# Designing a helical minibinder against an Spx/MgsR-family regulator

The target is a bacterial transcriptional regulator of the Spx/MgsR family. Spx itself is known for binding RNA polymerase and redirecting transcription under oxidative stress. The binder is a 78-residue minibinder. Everything here comes from computer models: no binder was made or tested, so every structure is modelled and every effect on binding is a prediction.

Target: MKVYGIKNCDTVKKALKFLEENKIDYTFVDYKKTPPTKSDIARWKKEFGELPVNKRGPTFRKIKDAFEAASAAEKVQLLIDNTSAIKRPLVEVDGKAILLGFDASEWSAKL

Starting design: GGGENEEVRLFTREELSDYAADYVAMIQQDVDLPEYVVKRAIELLFLFVERIAERHGRLPSVEELDREMALALRRIYQ

This is the structural model for those sequences.
């Protein structure tokens, strides 16, 4: 199990605590240190039905005009170059993205 | 309890934590900030949001949040 996110985010910390309390092993992947590949983002878009973009934060606000004008391929590159605009936490099990954002009920049901 | 009391709670601590983590990553100047720096900045932002709500009956603008975050980081590092 891989959990992607940003280290200093309380929502991510809550999610990791949930996994630890339930004795679930995971590898944390820091978006800043290990940006996702184009293949990762394509897989996540397919699984979730849309690009996993956090549109309410300062990073997206900085890139909003460029993102809205960008082609699909350019949008992917903008997220790779600005990874704090990617929604967090994101969970993969065996290379399949299954959870986006922390919700204790959803995580209990799926994990 | 009601999950729709957003007007009573202008920003949750989680929303401010998300904002602060995003802001730090956006400036891309640090490999890692110490956790106490980020926590202290969140506390200062929370107090700022409460002050704006009490004095002006509104949420701060995004520009006010950005300015306050920059001030908070400078105060902590000095």
């Amino acid at each position: 199990m891989k959990v992607y996110g940003i280290k200093n985010c309380d929502t991510v910390k809550k999610a990791l605590k949930f996994l630890e309390e339930n004795k679930i092993d995971y590898t944390f992947v820091d978006y800043k240190k290990t940006p996702p590949t184009k293949s990762d983002i394509a897989r996540w878009k397919k699984e979730f039905g849309e690009l996993p973009v956090n549109k309410r934060g300062p990073t997206f606000r900085k890139i909003k005009d460029a993102f809205e004008a960008a082609s699909a391929a350019e949008k992917v590159q903008l997220l790779i170059d600005n990874t704090s605009a990617i929604k967090r936490p994101l969970v993969e099990v065996d290379g399949k993205a299954i959870l986006l954002g922390f919700d204790a009920s959803e995580w209990s049901a799926k994990l | 309890g009601g999950g729709e009391n957003e007007e009573v709670r202008l920003f949750t601590r989680e929303e401010l934590s998300d904002y602060a983590a995003d802001y730090v990553a956006m400036i891309q100047q640090d490999v890692d900030l110490p956790e106490y720096v980020v926590k202290r900045a969140i506390e200062l932002l929370f107090l700022f949001v409460e002050r704006i709500a009490e004095r002006h009956g509104r949420l701060p603008s995004v520009e006010e949040l950005d300015r306050e975050m920059a001030l908070a980081l400078r105060r902590i590092y000095q």

The starting design is modelled as a helical protein that meets the target mostly through helix 1. Near the start of that helix, the binder's E14 forms a salt bridge with the target's K14, S17 hydrogen-bonds to the backbone of D10, and D18 pairs with R88. Further along, Y19, Y23 and M26 lie against P58, with D22 among them, hydrogen-bonding to T59 and S84. A21 sits against C9. Helices 2 and 3 add a little at the edges: V38 touches N8, while V62 and D66 meet R61.

Each round below changes one or two binder residues in the parent sequence, the best design so far.

## Round 1: E14D and A21Y

Both substitutions are in helix 1. E14 pairs with the target's K14, and A21 makes a small contact with C9. Together, the changes are predicted to leave binding about the same, so the parent sequence stays as it was. D14 keeps the salt bridge to K14, though it also sits near the like-charged D10. Y21 reaches N8 as well as C9. Probably the shorter acid still serves K14, while the extra aromatic surface adds little overall.

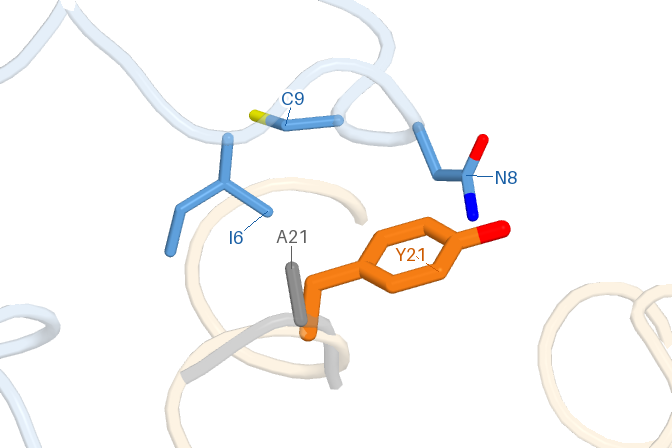
Close-up of A21Y near the target's I6, N8 and C9, with the old side chain gray, the new one orange and the target blue. Throughout, dashed lines are the polar contacts of just the one model drawn; the description keeps to bonds found in a majority of the models.

## Round 2: D22E and E43A

D22, in helix 1, lies against G57 and P58 and hydrogen-bonds to T59 and S84. E43, in helix 2, has no steady target contact. This pair is predicted to improve binding, and both substitutions enter the parent sequence. E22 now hydrogen-bonds to N54 and T59 and forms a salt bridge with R88, while D18 gives up its own salt bridge to R88 and hydrogen-bonds to D10 and T11 instead. The longer acid plausibly reaches more partners, but the share due to E43A is unknown; A43 still touches nothing.

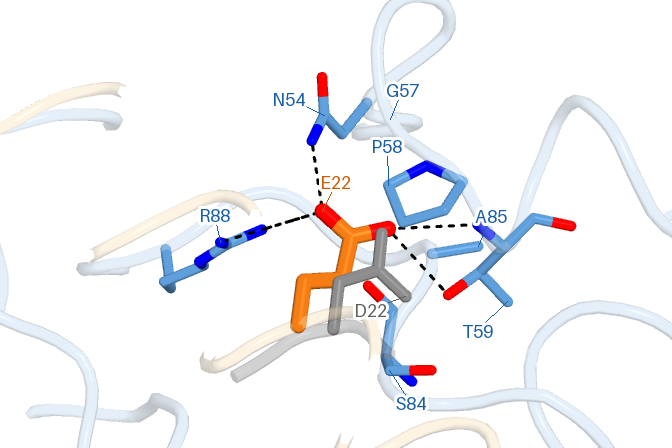
Close-up of D22E with the target's N54, G57, P58, T59, S84, A85 and R88.

## Round 3: Q28E and Q29E

These neighbors sit at the end of helix 1. The backbone of Q28 hydrogen-bonds to the target's K32, and the side chain of Q29 hydrogen-bonds to T83. Changing both is predicted to improve binding, and both are carried forward. E28 keeps its backbone bond, E29 shows no steady contact in this model, and nearby A25, V31 and L33 gain contacts with K32 or K33. Added negative charge near these lysines may help, though the two substitutions cannot be separated.

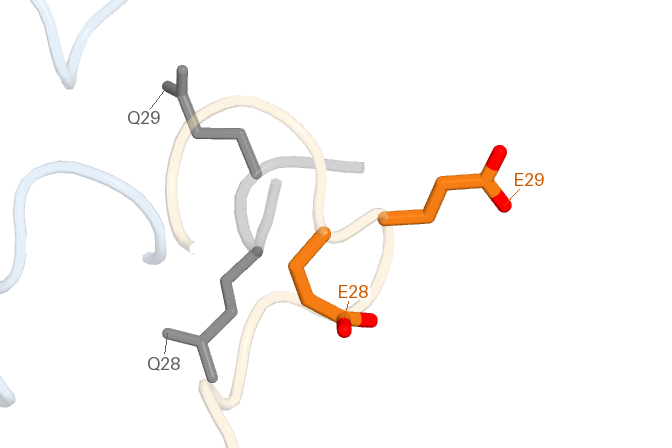
Close-up of Q28E and Q29E, the old binder laid onto the new pose, with no target residue close enough to be drawn.

## Round 4: A25P

A25 faces the target from the middle of helix 1, touching I6 with its side chain and hydrogen-bonding to K32 through its backbone. A25P is predicted to impair binding, and the parent sequence is kept. P25 has only faint contact with I6, K32 and S84, and the backbone bonds from residues 18, 25 and 28 disappear, despite a new salt bridge between E28 and K32. Proline tends to disrupt a helix, which is a likely reason.

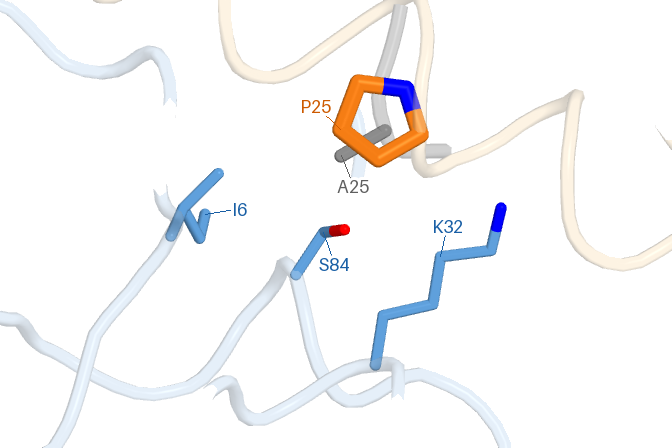
Close-up of A25P with the target's I6, K32 and S84.

## Round 5: E14Q and M26K

E14 holds its salt bridge to the target's K14, and M26, three helical turns along, rests on P58, T59 and K62. The double substitution is predicted to impair binding severely, and the parent sequence does not change. The model no longer settles on a reliable placement, so there are no new contacts to interpret. Q14 loses the charge that pairs with K14, and K26 brings a positive charge toward K62; either could contribute.

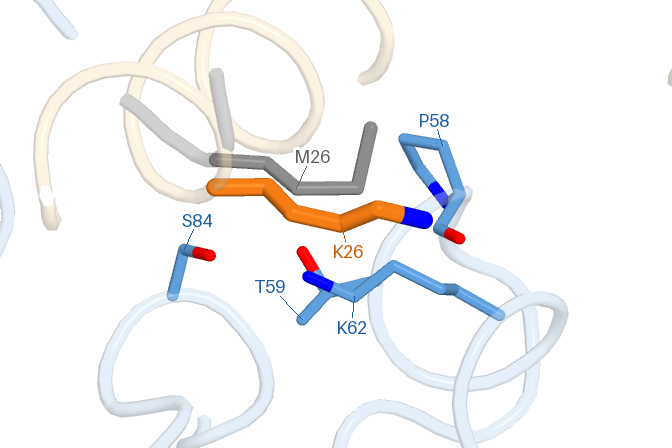
Close-up of M26K, the variant laid onto the parent's pose, with the target's P58, T59, K62 and S84.

## Round 6: E22H and A25Y

E22 is the hub that reaches N54, T59 and R88, and A25 is the small residue beside I6. Changing both is predicted to impair binding severely, so neither is kept. Again the binder has no dependable modelled position. H22 lacks the acid that pairs with R88, and Y25 puts a bulky ring where a methyl group had been, but the pair does not show which matters more.

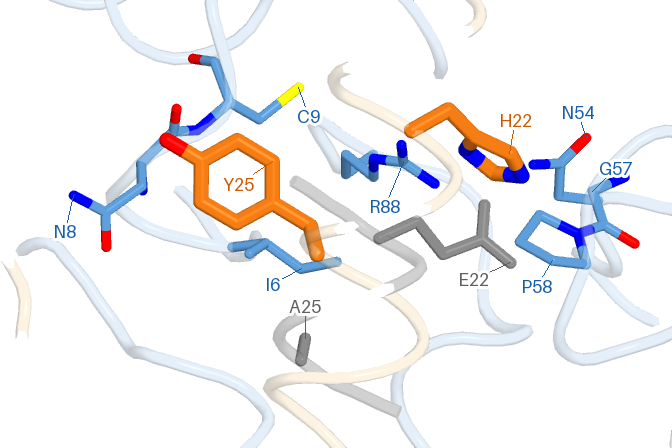
Close-up of E22H and A25Y, the variant laid onto the parent's pose, with the target's I6, N8, C9, N54, G57, P58 and R88.

## Round 7: D18K

D18 lies against C9. Its side chain hydrogen-bonds to T11 and to the backbone of D10 and T11, while its own backbone bonds to R88. D18K alone is predicted to impair binding severely, and D18 stays. No trustworthy pose remains to describe. Lysine replaces a compact acid with a long, positively charged chain, which probably cannot reproduce those hydrogen bonds.

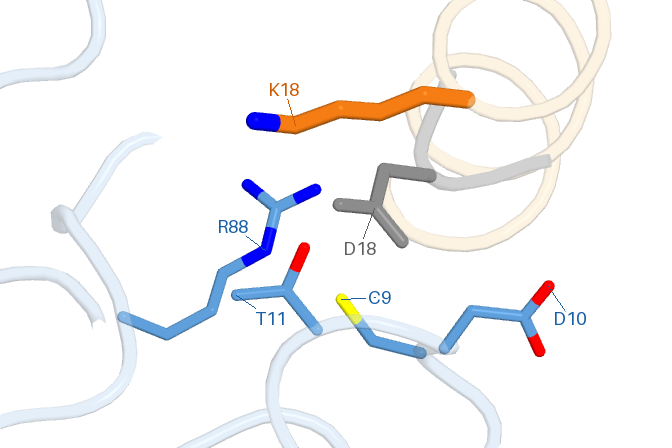
Close-up of D18K, the variant laid onto the parent's pose, with the target's C9, D10, T11 and R88.

## Round 8: Y23F and D66P

Y23, in helix 1, lies against P58. D66, in helix 3, forms a salt bridge with R61. The combination is predicted to impair binding, and the parent sequence is retained. F23 keeps the contact with P58, whereas P66 merely touches R61 and has no charge to offer it. That lost charge is a plausible cause, but the two changes were not tried apart, and the backbone bonds to K32 also vanish.

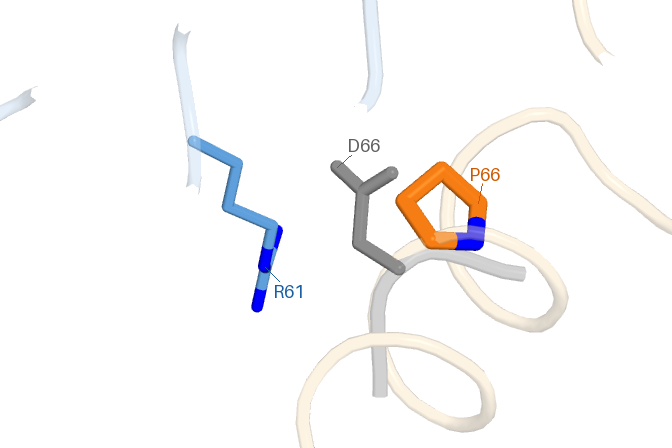
Close-up of D66P, the old binder laid onto the new pose, with the target's R61.

## Round 9: Y19Q

Y19, in helix 1, lays its ring against the target's P58. Y19Q is predicted to impair binding severely, so the tyrosine remains. The variant yields no reliable arrangement at the interface. Glutamine lacks tyrosine's large aromatic surface, and that is probably what P58 misses.

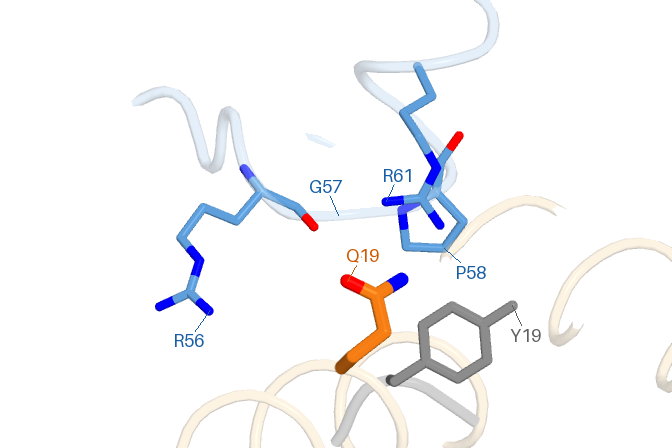
Close-up of Y19Q, the variant laid onto the parent's pose, with the target's R56, G57, P58 and R61.

## Round 10: D18W and E35Q

D18 makes the hydrogen bonds to D10 and T11 described in round 7. E35, in helix 2, forms a salt bridge with the target's K13. Together the substitutions are predicted to impair binding severely, and both are dropped. This time there is a pose to read: W18 covers C9, N54 and R88, and Q35 hydrogen-bonds to N8. Y19 also gains contacts with G57 and R61. A likely cost is the loss of aspartate's hydrogen bonds, which tryptophan's bulk does not replace, though E35Q may contribute.

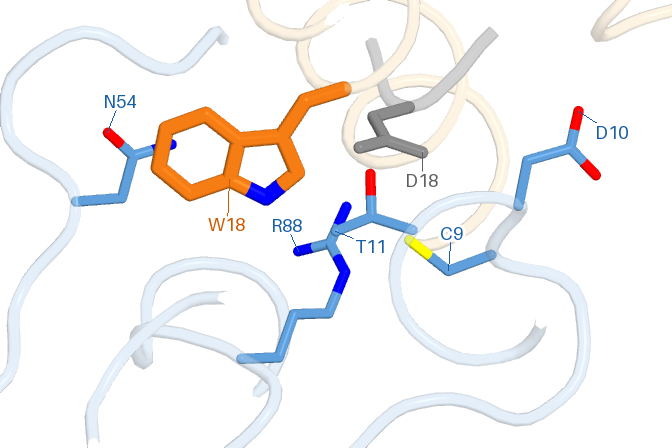
Close-up of D18W with the target's C9, D10, T11, N54 and R88.

## Round 11: E22D

This substitution shortens the acid at position 22 by one carbon, taking E22 away from N54, G57 and R88. On its own, it is predicted to impair binding severely, and E22 is kept. D22 still hydrogen-bonds to T59 and S84, but the N54 bond and the R88 salt bridge are gone, and D18 loses contacts with C9 and the backbone of D10 and T11. The shorter side chain probably cannot span the same set of partners.

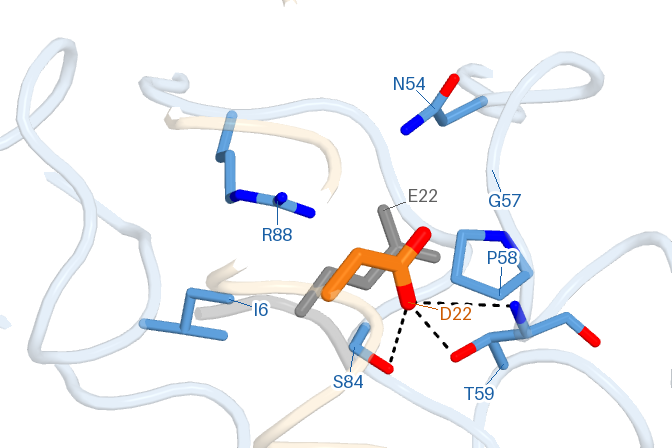
Close-up of E22D with the target's I6, N54, G57, P58, T59, S84 and R88.

## Round 12: E14K

E14 again starts from its salt bridge with the target's K14. E14K alone is predicted to impair binding severely, and the parent sequence is unaltered. The modelled complex loses its definite placement. The likely reason is simple: two lysines now face each other, and like charges repel.

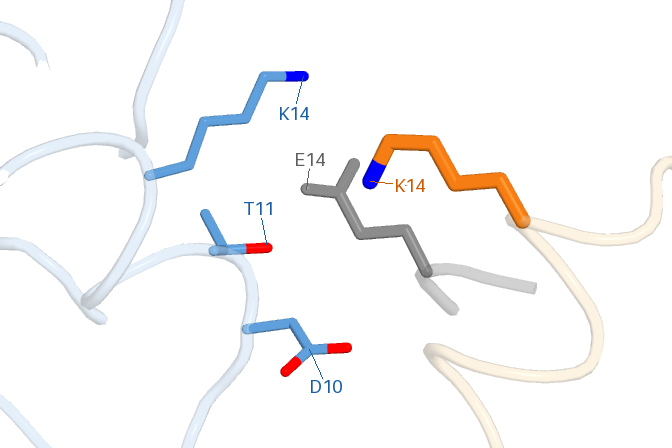
Close-up of E14K, the variant laid onto the parent's pose, with the target's D10, T11 and K14.

## Round 13: R9W and E22Y

R9, in a loop before helix 1, sits near the like-charged R56 of the target. E22 has its usual contacts with N54, T59 and R88. This pair is predicted to impair binding severely, and neither change is adopted. No new contact can be read with confidence. Y22 has no negative charge for R88, a probable loss, while the effect of R9W remains unknown.

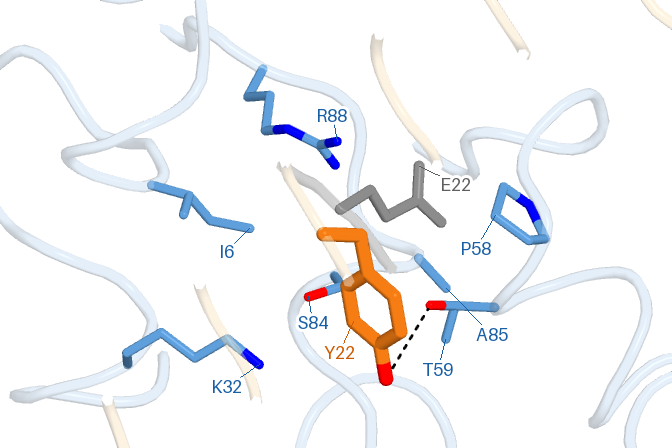
Close-up of E22Y with the target's I6, K32, P58, T59, S84, A85 and R88.

## Round 14: E22L

Here E22, with its hydrogen bonds and its salt bridge to R88, gives way to a greasy side chain of similar size. E22L alone is predicted to impair binding severely, and the glutamate stays. The model offers no dependable pose. Leucine can fill space but cannot hydrogen-bond or pair with R88 through its side chain, which likely accounts for the result.

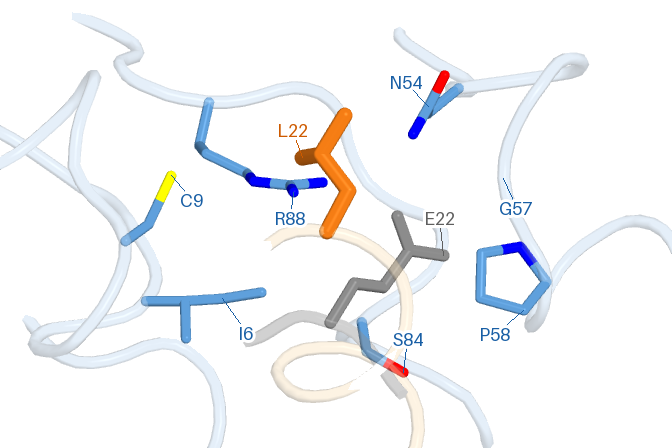
Close-up of E22L, the variant laid onto the parent's pose, with the target's I6, C9, N54, G57, P58, S84 and R88.

## Round 15: M26F and L33M

M26 rests on P58, T59 and K62, and L33, in the loop after helix 1, touches K32. The double substitution is predicted to impair binding severely, and both original residues remain. The binder's position becomes uncertain. Phenylalanine is more rigid than methionine and may fit this surface poorly, but L33M could share the blame.

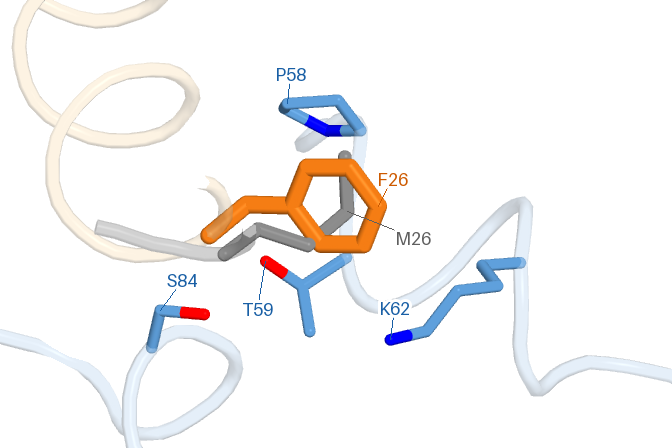
Close-up of M26F, the variant laid onto the parent's pose, with the target's P58, T59, K62 and S84.

## Round 16: A25S and V62Y

A25 touches I6 and bonds to K32 through its backbone; V62, in helix 3, lies against R61. Changing both is predicted to impair binding severely, and the parent sequence carries on as before. No contacts can be assigned reliably. S25 is more polar beside the greasy I6, and Y62 is much bulkier than valine; the round cannot tell these effects apart.

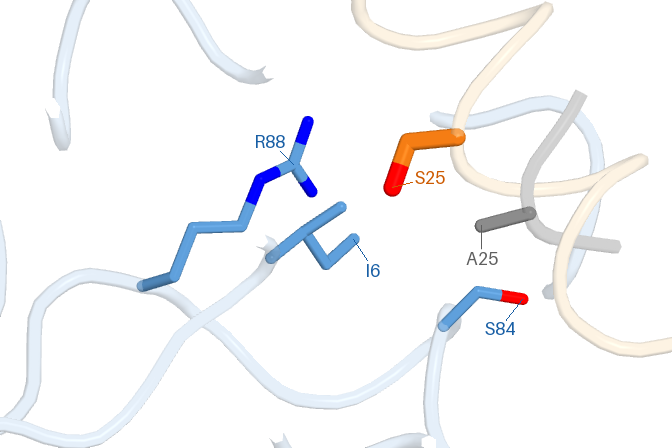
Close-up of A25S, the variant laid onto the parent's pose, with the target's I6, S84 and R88.

## Round 17: E35K

E35, in helix 2, forms a salt bridge with the target's K13. E35K alone is predicted to improve binding greatly, and K35 joins the parent sequence. Yet K35 itself has no steady target contact. Elsewhere, E14 now touches T11, and Y19 reaches G57 and hydrogen-bonds to R61, while some backbone bonds from helix 1 are lost. These contacts do not explain the size of the gain.

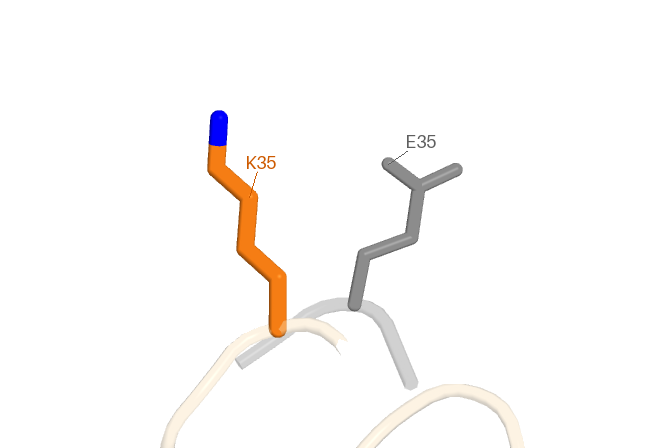
Close-up of E35K, the old binder laid onto the new pose, with no target residue close enough to be drawn.

## Round 18: E29Q and E50R

In the current parent sequence, E29 touches N82 and hydrogen-bonds to T83 and to the backbone of S84. E50, in helix 2, contacts nothing steadily. The pair is predicted to leave binding essentially unchanged, so the parent sequence stands. Q29 still touches N82 and bonds to the backbone of D81 and T83; R50 remains without a contact. Glutamine is close to glutamate in size and also polar, which may be why it substitutes well.

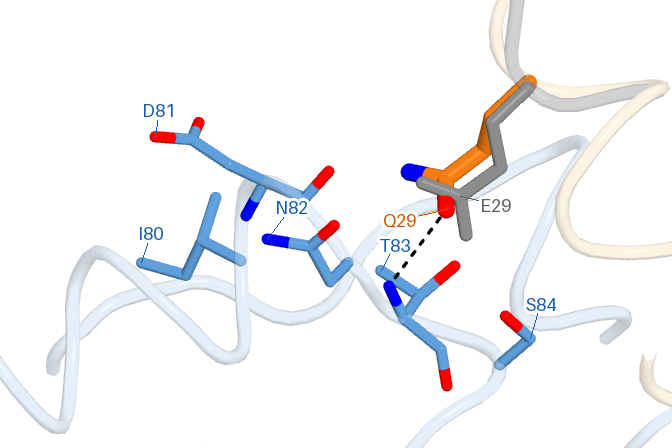
Close-up of E29Q with the target's I80, D81, N82, T83 and S84.

## Round 19: S17T and Y19H

S17 hydrogen-bonds to D10, and Y19 now lies against G57, P58 and R61 while hydrogen-bonding to R61. Both are in helix 1. Together the changes are predicted to impair binding severely, and neither is kept. The model finds no settled pose. Histidine's ring is smaller than tyrosine's and probably covers less of P58, although S17T may also matter.

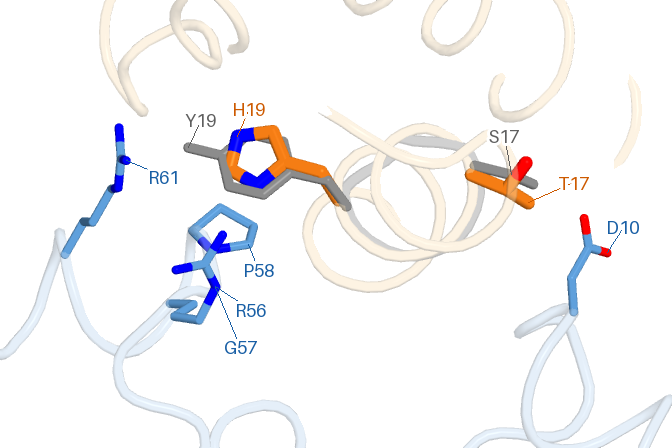
Close-up of S17T and Y19H, the variant laid onto the parent's pose, with the target's D10, R56, G57, P58 and R61.

## The final design

The best design is the parent sequence from round 17. It carries D22E, Q28E, Q29E, E35K and E43A, and is predicted to bind far more strongly than the start.

Final design: GGGENEEVRLFTREELSDYAAEYVAMIEEDVDLPKYVVKRAIALLFLFVERIAERHGRLPSVEELDREMALALRRIYQ

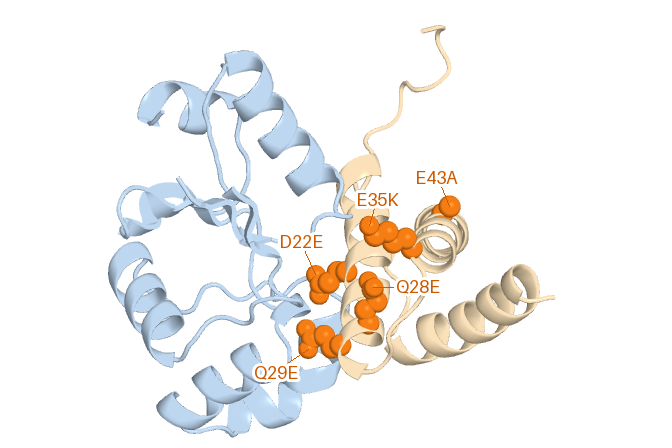
The whole final complex, target pale blue and binder pale orange, with the side chains that differ from the start as orange spheres.

## What this target wants from a binder

The predictions favor one well-filled helix, with helices 2 and 3 in support. At position 14 they favor an acid facing the target's K14: lysine alone is severely harmful, while aspartate, tried with A21Y, is tolerated. At position 18 they favor aspartate, whose side chain bonds near D10 and T11; lysine fails alone, and tryptophan fails alongside E35Q.

Position 22 has the clearest preference. Glutamate links N54, T59 and R88, and neither the shorter aspartate nor the uncharged leucine replaces it. Position 19 favors tyrosine, a large ring against P58 that can also bond to R61. Position 25 favors small alanine: proline is harmful alone, while the evidence against tyrosine and serine comes from paired changes. Methionine at 26 also looks preferred, again only from pairs.

Near K32, glutamate at 28 is a reasonable choice, since it forms a salt bridge there in the final model; position 29 seems to accept glutamate or glutamine. Lysine at 35 is strongly favored, for reasons the contacts leave open. The main things to avoid are positive charge facing K14, loss of the acids at 18 and 22, and a proline within the binding helix.